Engineer: The target is the antitoxin Xre/MbcA/ParS-like toxin-binding domain-containing protein from Vibrio ishigakensis: MQSQLDKSIQILSTWGANASQVEAILTSEFIQSELETRTKHIIAIQECLELLFSEQKRRVEFMAKKNKSALFPTKKPLEIISSGSLHDLEEVHAKVRSMVCI

The starting nanobody, numbered sequentially along its chain, is: QVQLQESGGGLVQPGGSLRLSCAASGFAFSVSNMGWFRQAPGKEREFVAASFASDGSTNYADSVKGRFTISTDNAKNTVYLQMNSLNSGDTAVYYCAARNVLSRRRNFAENIQYWGQGTQVTVSS

Folding the sequences together gives this model.
């Protein structure tokens, strides 16, 4: 858990999240099982991005900048996740994963 | 490899000033709470100052409030401690410390993840 949490914080920071956004996504007020679920989603999103883009710069651009794909037409993926909603995190994960699948 | 490397310690006269620096690497500095502790010979390590990444707020031990200022530079991954109006009670080894922003413990001393090796400050009479 601590290793996954530290990894998730590093991933979020790499995507450009500030400390307030990290706290919203991974607040210690969550019970252990929810925090585990959230860290697994964050790590899985990064794993999908690694399959989609060979350069970390491209992965960061995808998460932190407006893109015009049908999957994220109005908000940057990082902005969506930063709501702190588990539903929003799961939605971003599902959308990014769909890009890896046929 | 996490590293916290303090510098800027030394010998100073009473009433003098020193600025400590702590260069950090190997962790997400911009989303970490940073702080300083000190330990005088024969005493317990005590909290001096903390800077909180989420809102930029600071906290100080009563014994240093108004005399010491903590600050950070995210571009250089460095935390500073400006120490003014030094007196003999400030003689100690000063340690840089870090913890991530997710700790709910308002007491910065709780859940420290990383410690520096320390830098000696001596206020001569």
């Amino acid at each position: 858990m601590q290793s996954q949490l530290d990894k998730s914080i590093q991933i979020l920071s790499t995507w450009g999240a500030n400390a307030s956004q990290v706290e919203a996504i991974l607040t210690s007020e969550f019970i252990q099982s929810e925090l585990e679920t959230r860290t697994k989603h964050i790590i899985a999103i990064q794993e999908c991005l690694e399959l989609l883009f060979s350069e970390q710069k491209r992965r960061v651009e995808f998460m932190a900048k407006k893109n015009k794909s049908a999957l994220f037409p109005t908000k940057k993926p990082l902005e969506i996740i930063s709501s702190g909603s588990l539903h929003d995190l799961e939605e971003v994960h599902a959308k990014v994963r769909s890009m890896v699948c046929i | 490899q996490v590293q916290l490397q303090e510098s800027g310690g030394g010998l100073v006269q009473p009433g003098g000033s020193l600025r400590l620096s702590c260069a950090a690497s190997g962790f997400a500095f911009s989303v970490s709470n940073m702080g300083w502790f000190r330990q005088a010979p024969g005493k317990e390590r005590e909290f001096v100052a903390a800077s909180f990444a989420s809102d930029g707020s600071t906290n100080y031990a009563d014994s240093v409030k108004g005399r010491f200022t903590i600050s950070t530079d995210n571009a250089k991954n460095t935390v500073y401690l400006q120490m003014n109006s030094l007196n003999s009670g400030d003689t100690a080894v000063y340690y840089c410390a870090a913890r991530n922003v997710l700790s709910r413990r308002r007491n910065f001393a709780e859940n420290i993840q990383y410690w520096g090796q320390g830098t000696q400050v001596t206020v001569s009479s």

Analyst: All structures and outcomes here are computed rather than measured, with each effect judged by comparing predicted interfaces.

Engineer: The first mutant changes the binder's A to Q at position 28 in CDR1 and L to P at position 102 in CDR3. What happens?

Analyst: A28 rests against target Q10. L102 contacts target L5, I9, V22, E23 and L26, with a backbone hydrogen bond to S28. The pair is a predicted gain and becomes the reference. Q28 spans target I9, Q10 and S13, while P102 keeps I9, L26 and the S28 bond and adds a backbone-to-backbone bond with S28. Binder V101, S103 and R104 gain contacts, while N100 and Q113 lose some. Glutamine's reach or proline's stiffness could be responsible.

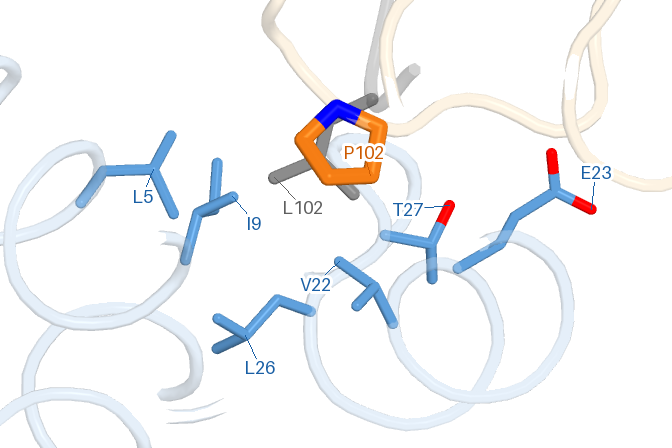
L to P at position 102, with the old side chain gray, the new one orange and target residues including I9, V22 and L26 blue. Each close-up shows one of several predicted models, with close polar atoms joined by dashes; the text counts only contacts that most of the models share.

Engineer: What about S to D at position 54 with R to H at position 105?

Analyst: S54, in CDR2, lies against target A19 and S20 and hydrogen-bonds to E23. R105, in CDR3, forms a salt bridge with target E29. This is a large predicted loss, with no reliable placement of the binder. Aspartate may repel E23 and histidine may weaken the bridge, but their effects cannot be separated.

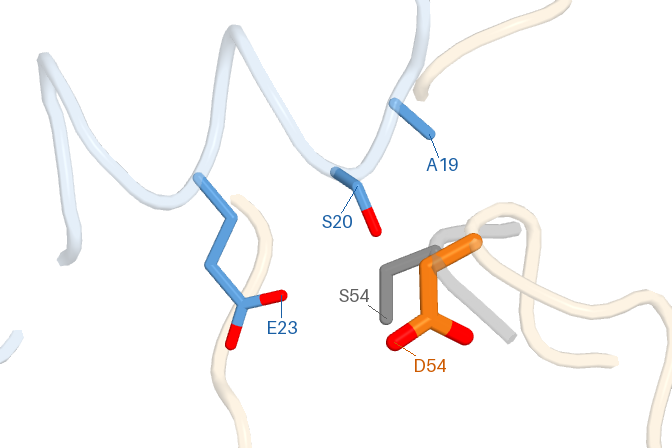
S to D at position 54, beside target A19, S20 and E23.

Engineer: And S to Y at position 103?

Analyst: This CDR3 serine hydrogen-bonds to target E29. Tyrosine is expected to hurt badly. No dependable complex emerges, perhaps because the ring is too bulky for this part of the loop.

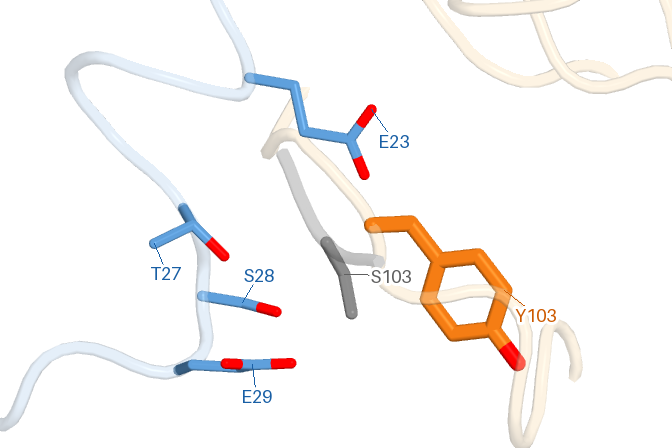
S to Y at position 103, near target E23, T27, S28 and E29.

Engineer: How does R to P at position 104 fare?

Analyst: R104 leans on target E23 and T27 and makes a backbone hydrogen bond to E29. The mutant is far inferior by the score, and its contacts are uncertain. Proline removes both the backbone NH and a positive charge near two glutamates, and either could matter.

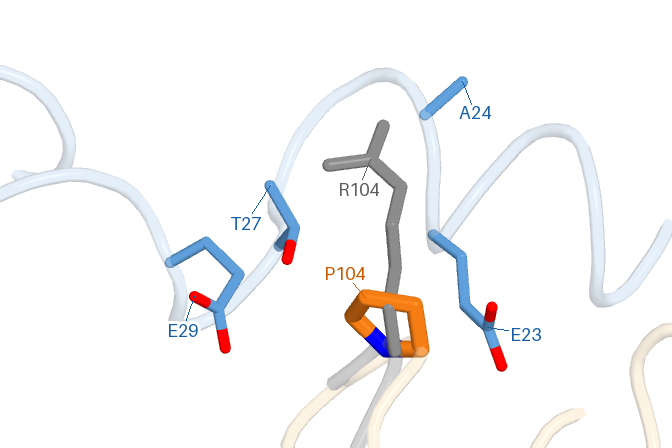
R to P at position 104, with target E23, A24, T27 and E29.

Engineer: What does S to T at position 54 do?

Analyst: It replaces the serine that sits by target A19 and S20 and bonds to E23. The mutant is expected to be a much weaker binder and has no convincing pose. Threonine keeps a hydroxyl, so its extra methyl may simply lack room.

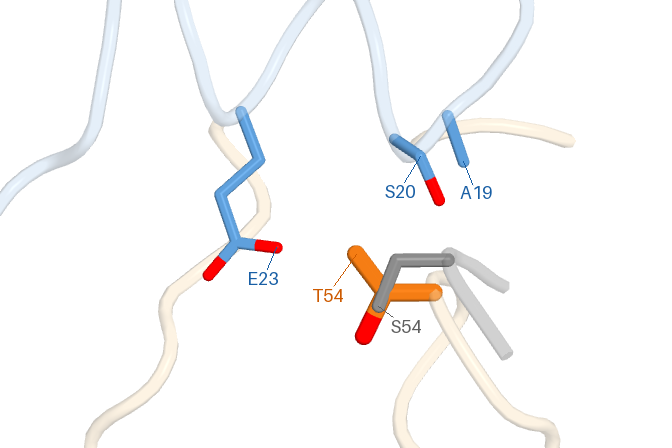
S to T at position 54, beside target A19, S20 and E23.

Engineer: Next door, what about A to M at position 53?

Analyst: A53 only grazes target A19. Methionine brings a large predicted loss and leaves the docking unresolved. Alanine's light contact may not mean there is space for a long side chain.

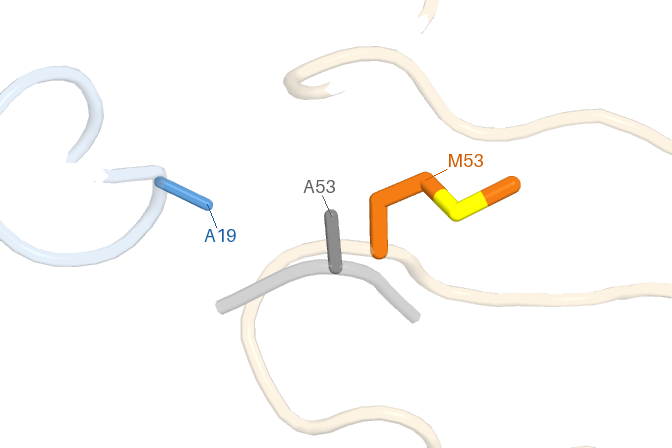
A to M at position 53, near target A19.

Engineer: Suppose S to K at position 54 comes with Y to F at position 114.

Analyst: S54 has its bond to target E23, while Y114, in CDR3, just brushes target D6. Together the mutations are expected to hurt greatly, and the binder cannot be placed with confidence. Lysine complements E23 in charge but may be too long, though the loss of the tyrosine hydroxyl could also contribute.

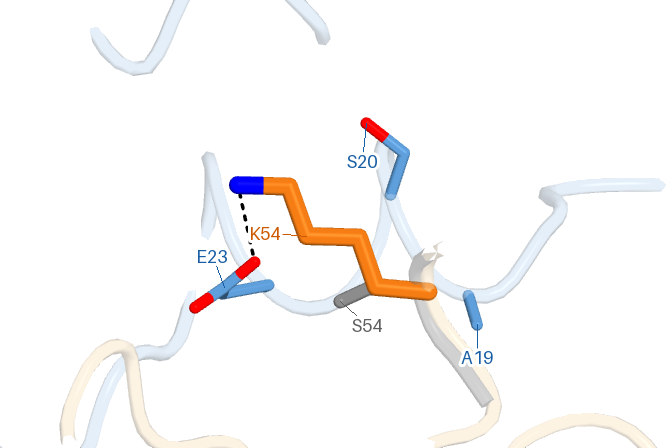
S to K at position 54, with target A19, S20 and E23.

Engineer: And R to L at position 105 alone?

Analyst: R105 pairs with the negative charge of target E29. Leucine is inferior by the score, though less severely than the other losses so far. Its pose is uncertain, and the missing salt bridge is the likely cost.

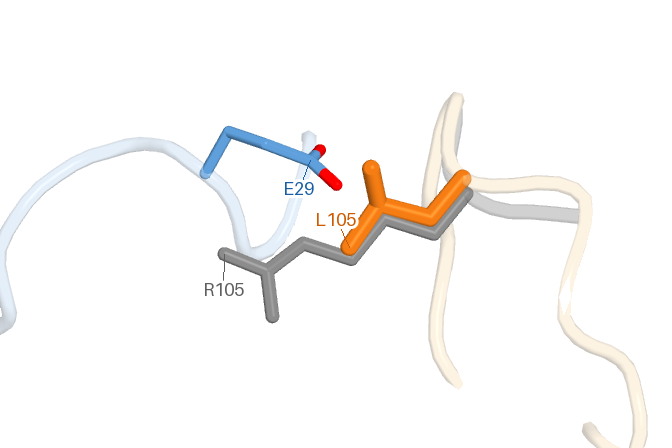
R to L at position 105, beside target E29.

Engineer: What comes of N to S at position 100?

Analyst: N100, in CDR3, makes only glancing contact with target D6 and I9. Serine is expected to help and joins the reference. It merely skims I9, so the contacts do not explain the gain.

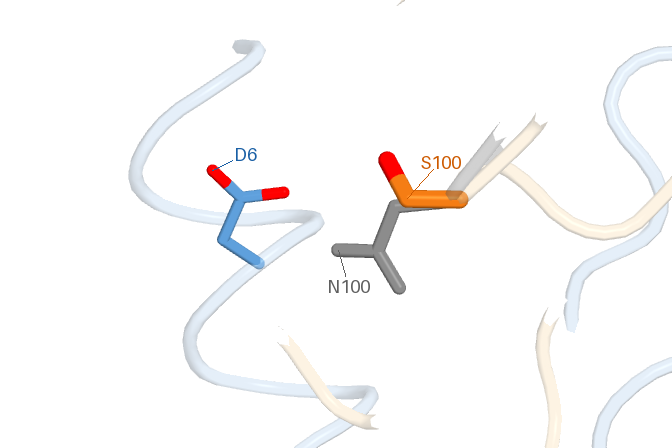
N to S at position 100, near target D6.

Engineer: How about V to A at position 31 with R to Y at position 104?

Analyst: V31, in CDR1, rests on target A19, and R104 contacts target E23, T27 and E29. The combination is a large predicted loss, without a trustworthy pose. Removing arginine near acidic residues is a plausible cause, but this pair alone cannot show that.

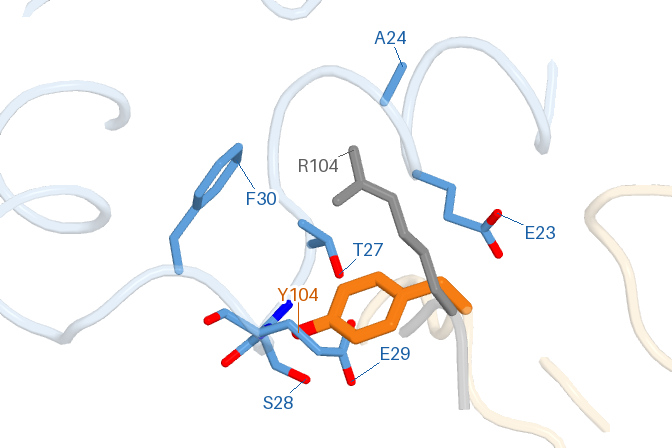
R to Y at position 104, overlaid on the earlier design's pose near target E23, T27, E29 and F30.

Engineer: With S100 now in the binder, what does S to Y at position 103 do?

Analyst: S103 still bonds to target E29. The mutant is again expected to be a much weaker binder, with no clear docking. The change at position 100 apparently does nothing to accommodate the ring.

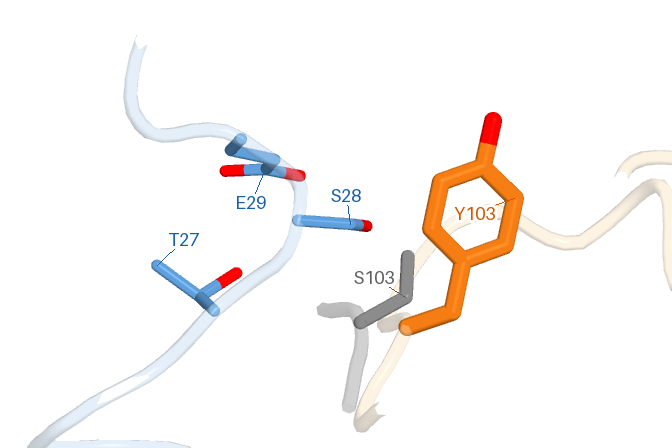
S to Y at position 103, beside target T27, S28 and E29.

Engineer: What about Q to T at position 28 with P to L at position 102?

Analyst: Binder Q28 touches target I9 and Q10. P102 contacts target I9, V22, E23 and L26 and bonds through its backbone to S28. The mutant is far inferior by the score and cannot be positioned reliably. Leucine may loosen the loop, or threonine may lack glutamine's reach. Once more, the two positions change together.

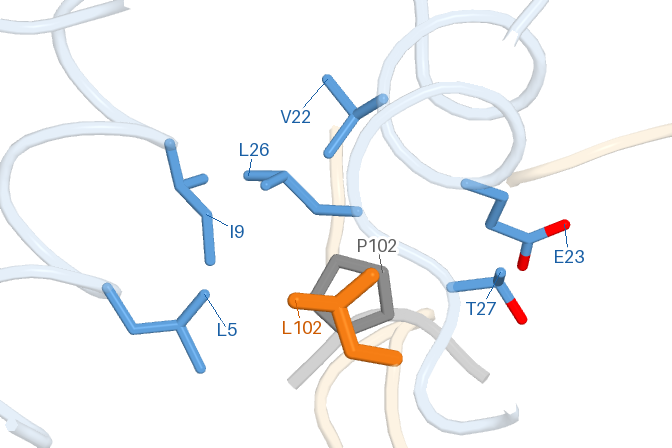
P to L at position 102, among target L5, I9, V22, E23, L26 and T27.

Engineer: And A to I at position 53?

Analyst: The alanine is still at the fringe of target A19. Isoleucine is expected to hurt severely, with no settled pose. Taken with methionine, this suggests that larger hydrophobic side chains do not fit here.

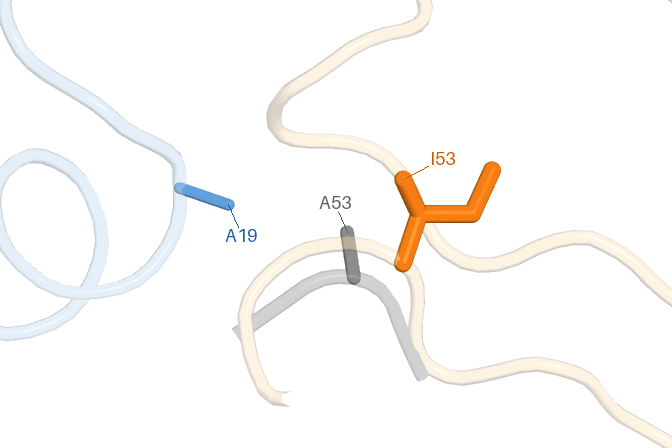
A to I at position 53, overlaid on the earlier design's pose beside target A19.

Engineer: What does V to A at position 31 do by itself?

Analyst: The valine sits against target A19. Alanine is a predicted gain and is carried into the reference. A31 now meets target V22, binder Q28 reaches target S13, and binder S100 hydrogen-bonds to target Q2 and D6. In exchange, Q28 leaves target Q10, and P102 leaves target I9 and L26. The smaller side chain may let the binder settle differently. This also points to tyrosine at position 104 as the problem in the earlier pair.

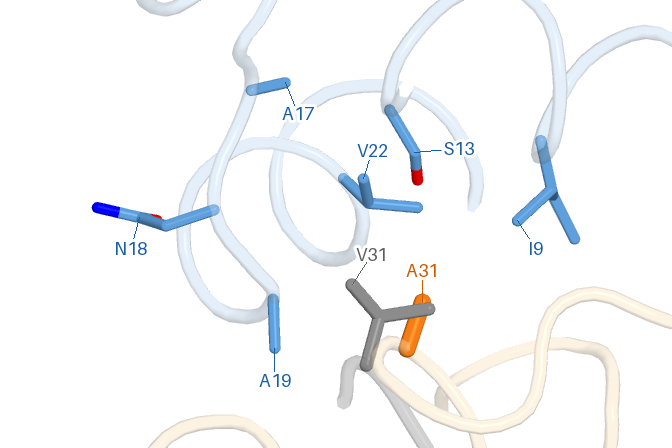
V to A at position 31, with target residues including S13, N18, A19 and V22.

Engineer: How do F to I at position 27 and Y to W at position 114 fare together?

Analyst: F27, in CDR1, has marginal contact with target D6, and Y114 now hydrogen-bonds to that aspartate. The pair is a large predicted loss, and its interface is unresolved. Tryptophan removes the bonding hydroxyl, while isoleucine might alter the shape of CDR1.

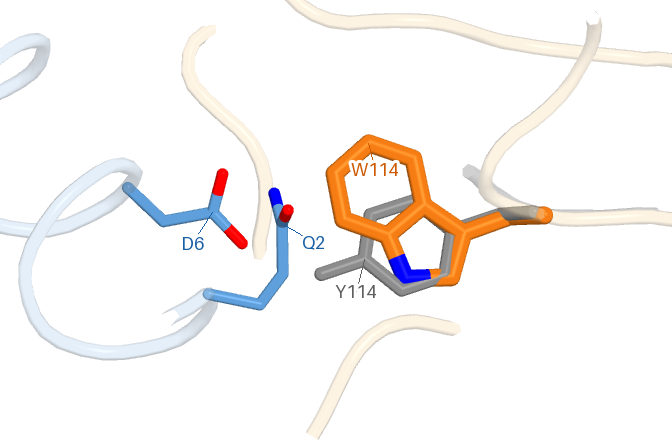
Y to W at position 114, overlaid on the earlier design's pose near target Q2 and D6.

Engineer: What about S to Y at position 103 on this reference?

Analyst: Here S103 only lightly touches target E23, T27, S28 and E29. Tyrosine is still far inferior by the score, with no credible pose. Since this serine has no hydrogen bond to the target to lose, bulk or loop shape better explains all three results.

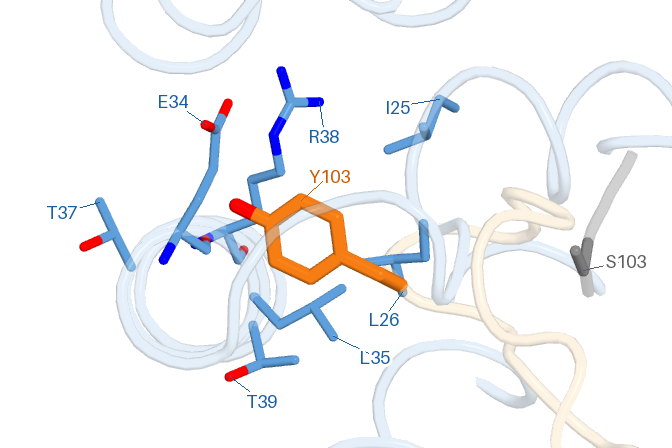
S to Y at position 103, overlaid on the earlier design's pose with target residues including I25, L26, E34 and R38.

Engineer: And G to D at position 26?

Analyst: This CDR1 glycine scarcely reaches target D6. Aspartate is expected to hurt greatly, and the binder's placement becomes uncertain. It may repel D6, or the loop may need glycine's flexibility.

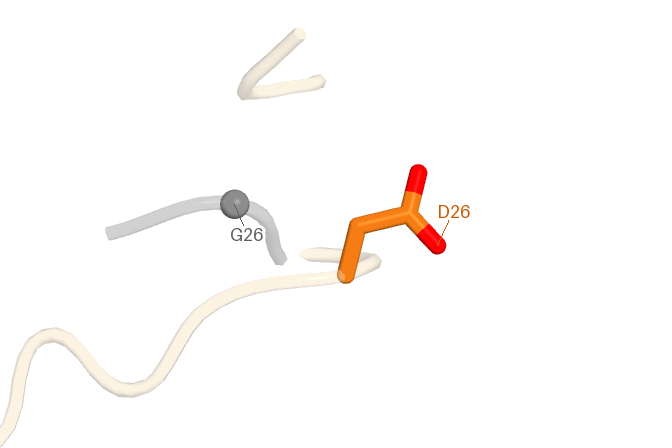
G to D at position 26, overlaid on the earlier design's pose, with no target residue close enough to draw.

Engineer: What does Y to W at position 114 do alone?

Analyst: Y114 hydrogen-bonds to target D6. The mutant is expected to be a much weaker binder and lacks a reliable pose. The larger ring probably cannot reproduce that bond. Tryptophan is thus enough for a large loss, leaving the effect of isoleucine at position 27 unknown.

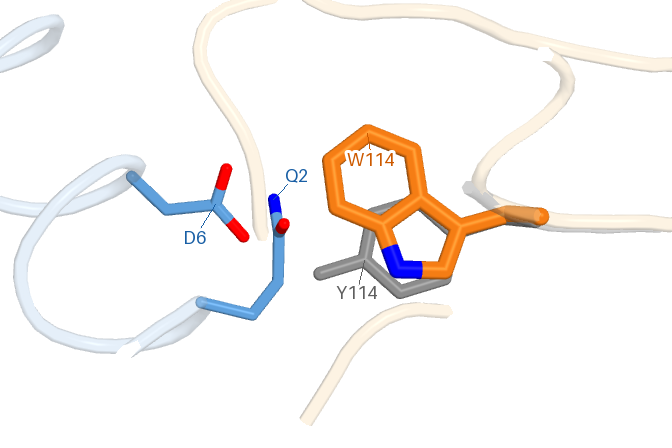
Y to W at position 114, overlaid on the earlier design's pose beside target Q2 and D6.

Engineer: Which design is best overall?

Analyst: It carries A to Q at position 28, V to A at position 31, N to S at position 100 and L to P at position 102. It is far superior to the start by the score, and its predicted interface is moderately confident. Its sequence is: QVQLQESGGGLVQPGGSLRLSCAASGFQFSASNMGWFRQAPGKEREFVAASFASDGSTNYADSVKGRFTISTDNAKNTVYLQMNSLNSGDTAVYYCAARSVPSRRRNFAENIQYWGQGTQVTVSS

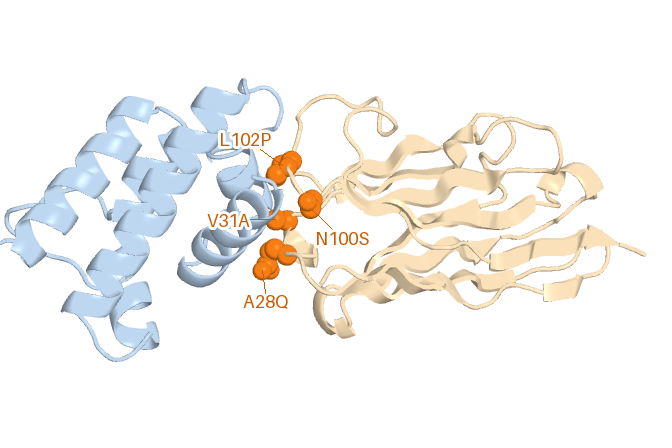
The whole final complex, with the target pale blue, the binder pale orange and side chains that differ from the start as orange spheres.

Engineer: What does this target want from a binder?

Analyst: The predictions favor an interface carried mainly by CDR3. Binder V101 covers target L5 and S28, while P102 lies against V22 and E23 and makes backbone bonds to T27 and S28. That proline is favored together with binder Q28, which rests on target I9 and S13, so neither earns separate credit.

The target's acidic residues favor polar or positive partners. Binder R104 and R105 meet E29, binder S54 bonds to E23, and binder S100 and Y114 bond to D6. Near the target helix bearing A19 and V22, small side chains are preferred: alanine at binder positions 31 and 53, and serine at 54, where even threonine is a predicted loss.

The predictions argue against bulk at binder positions 53 and 103, replacing either of those arginines, aspartate at 26 and tryptophan at 114.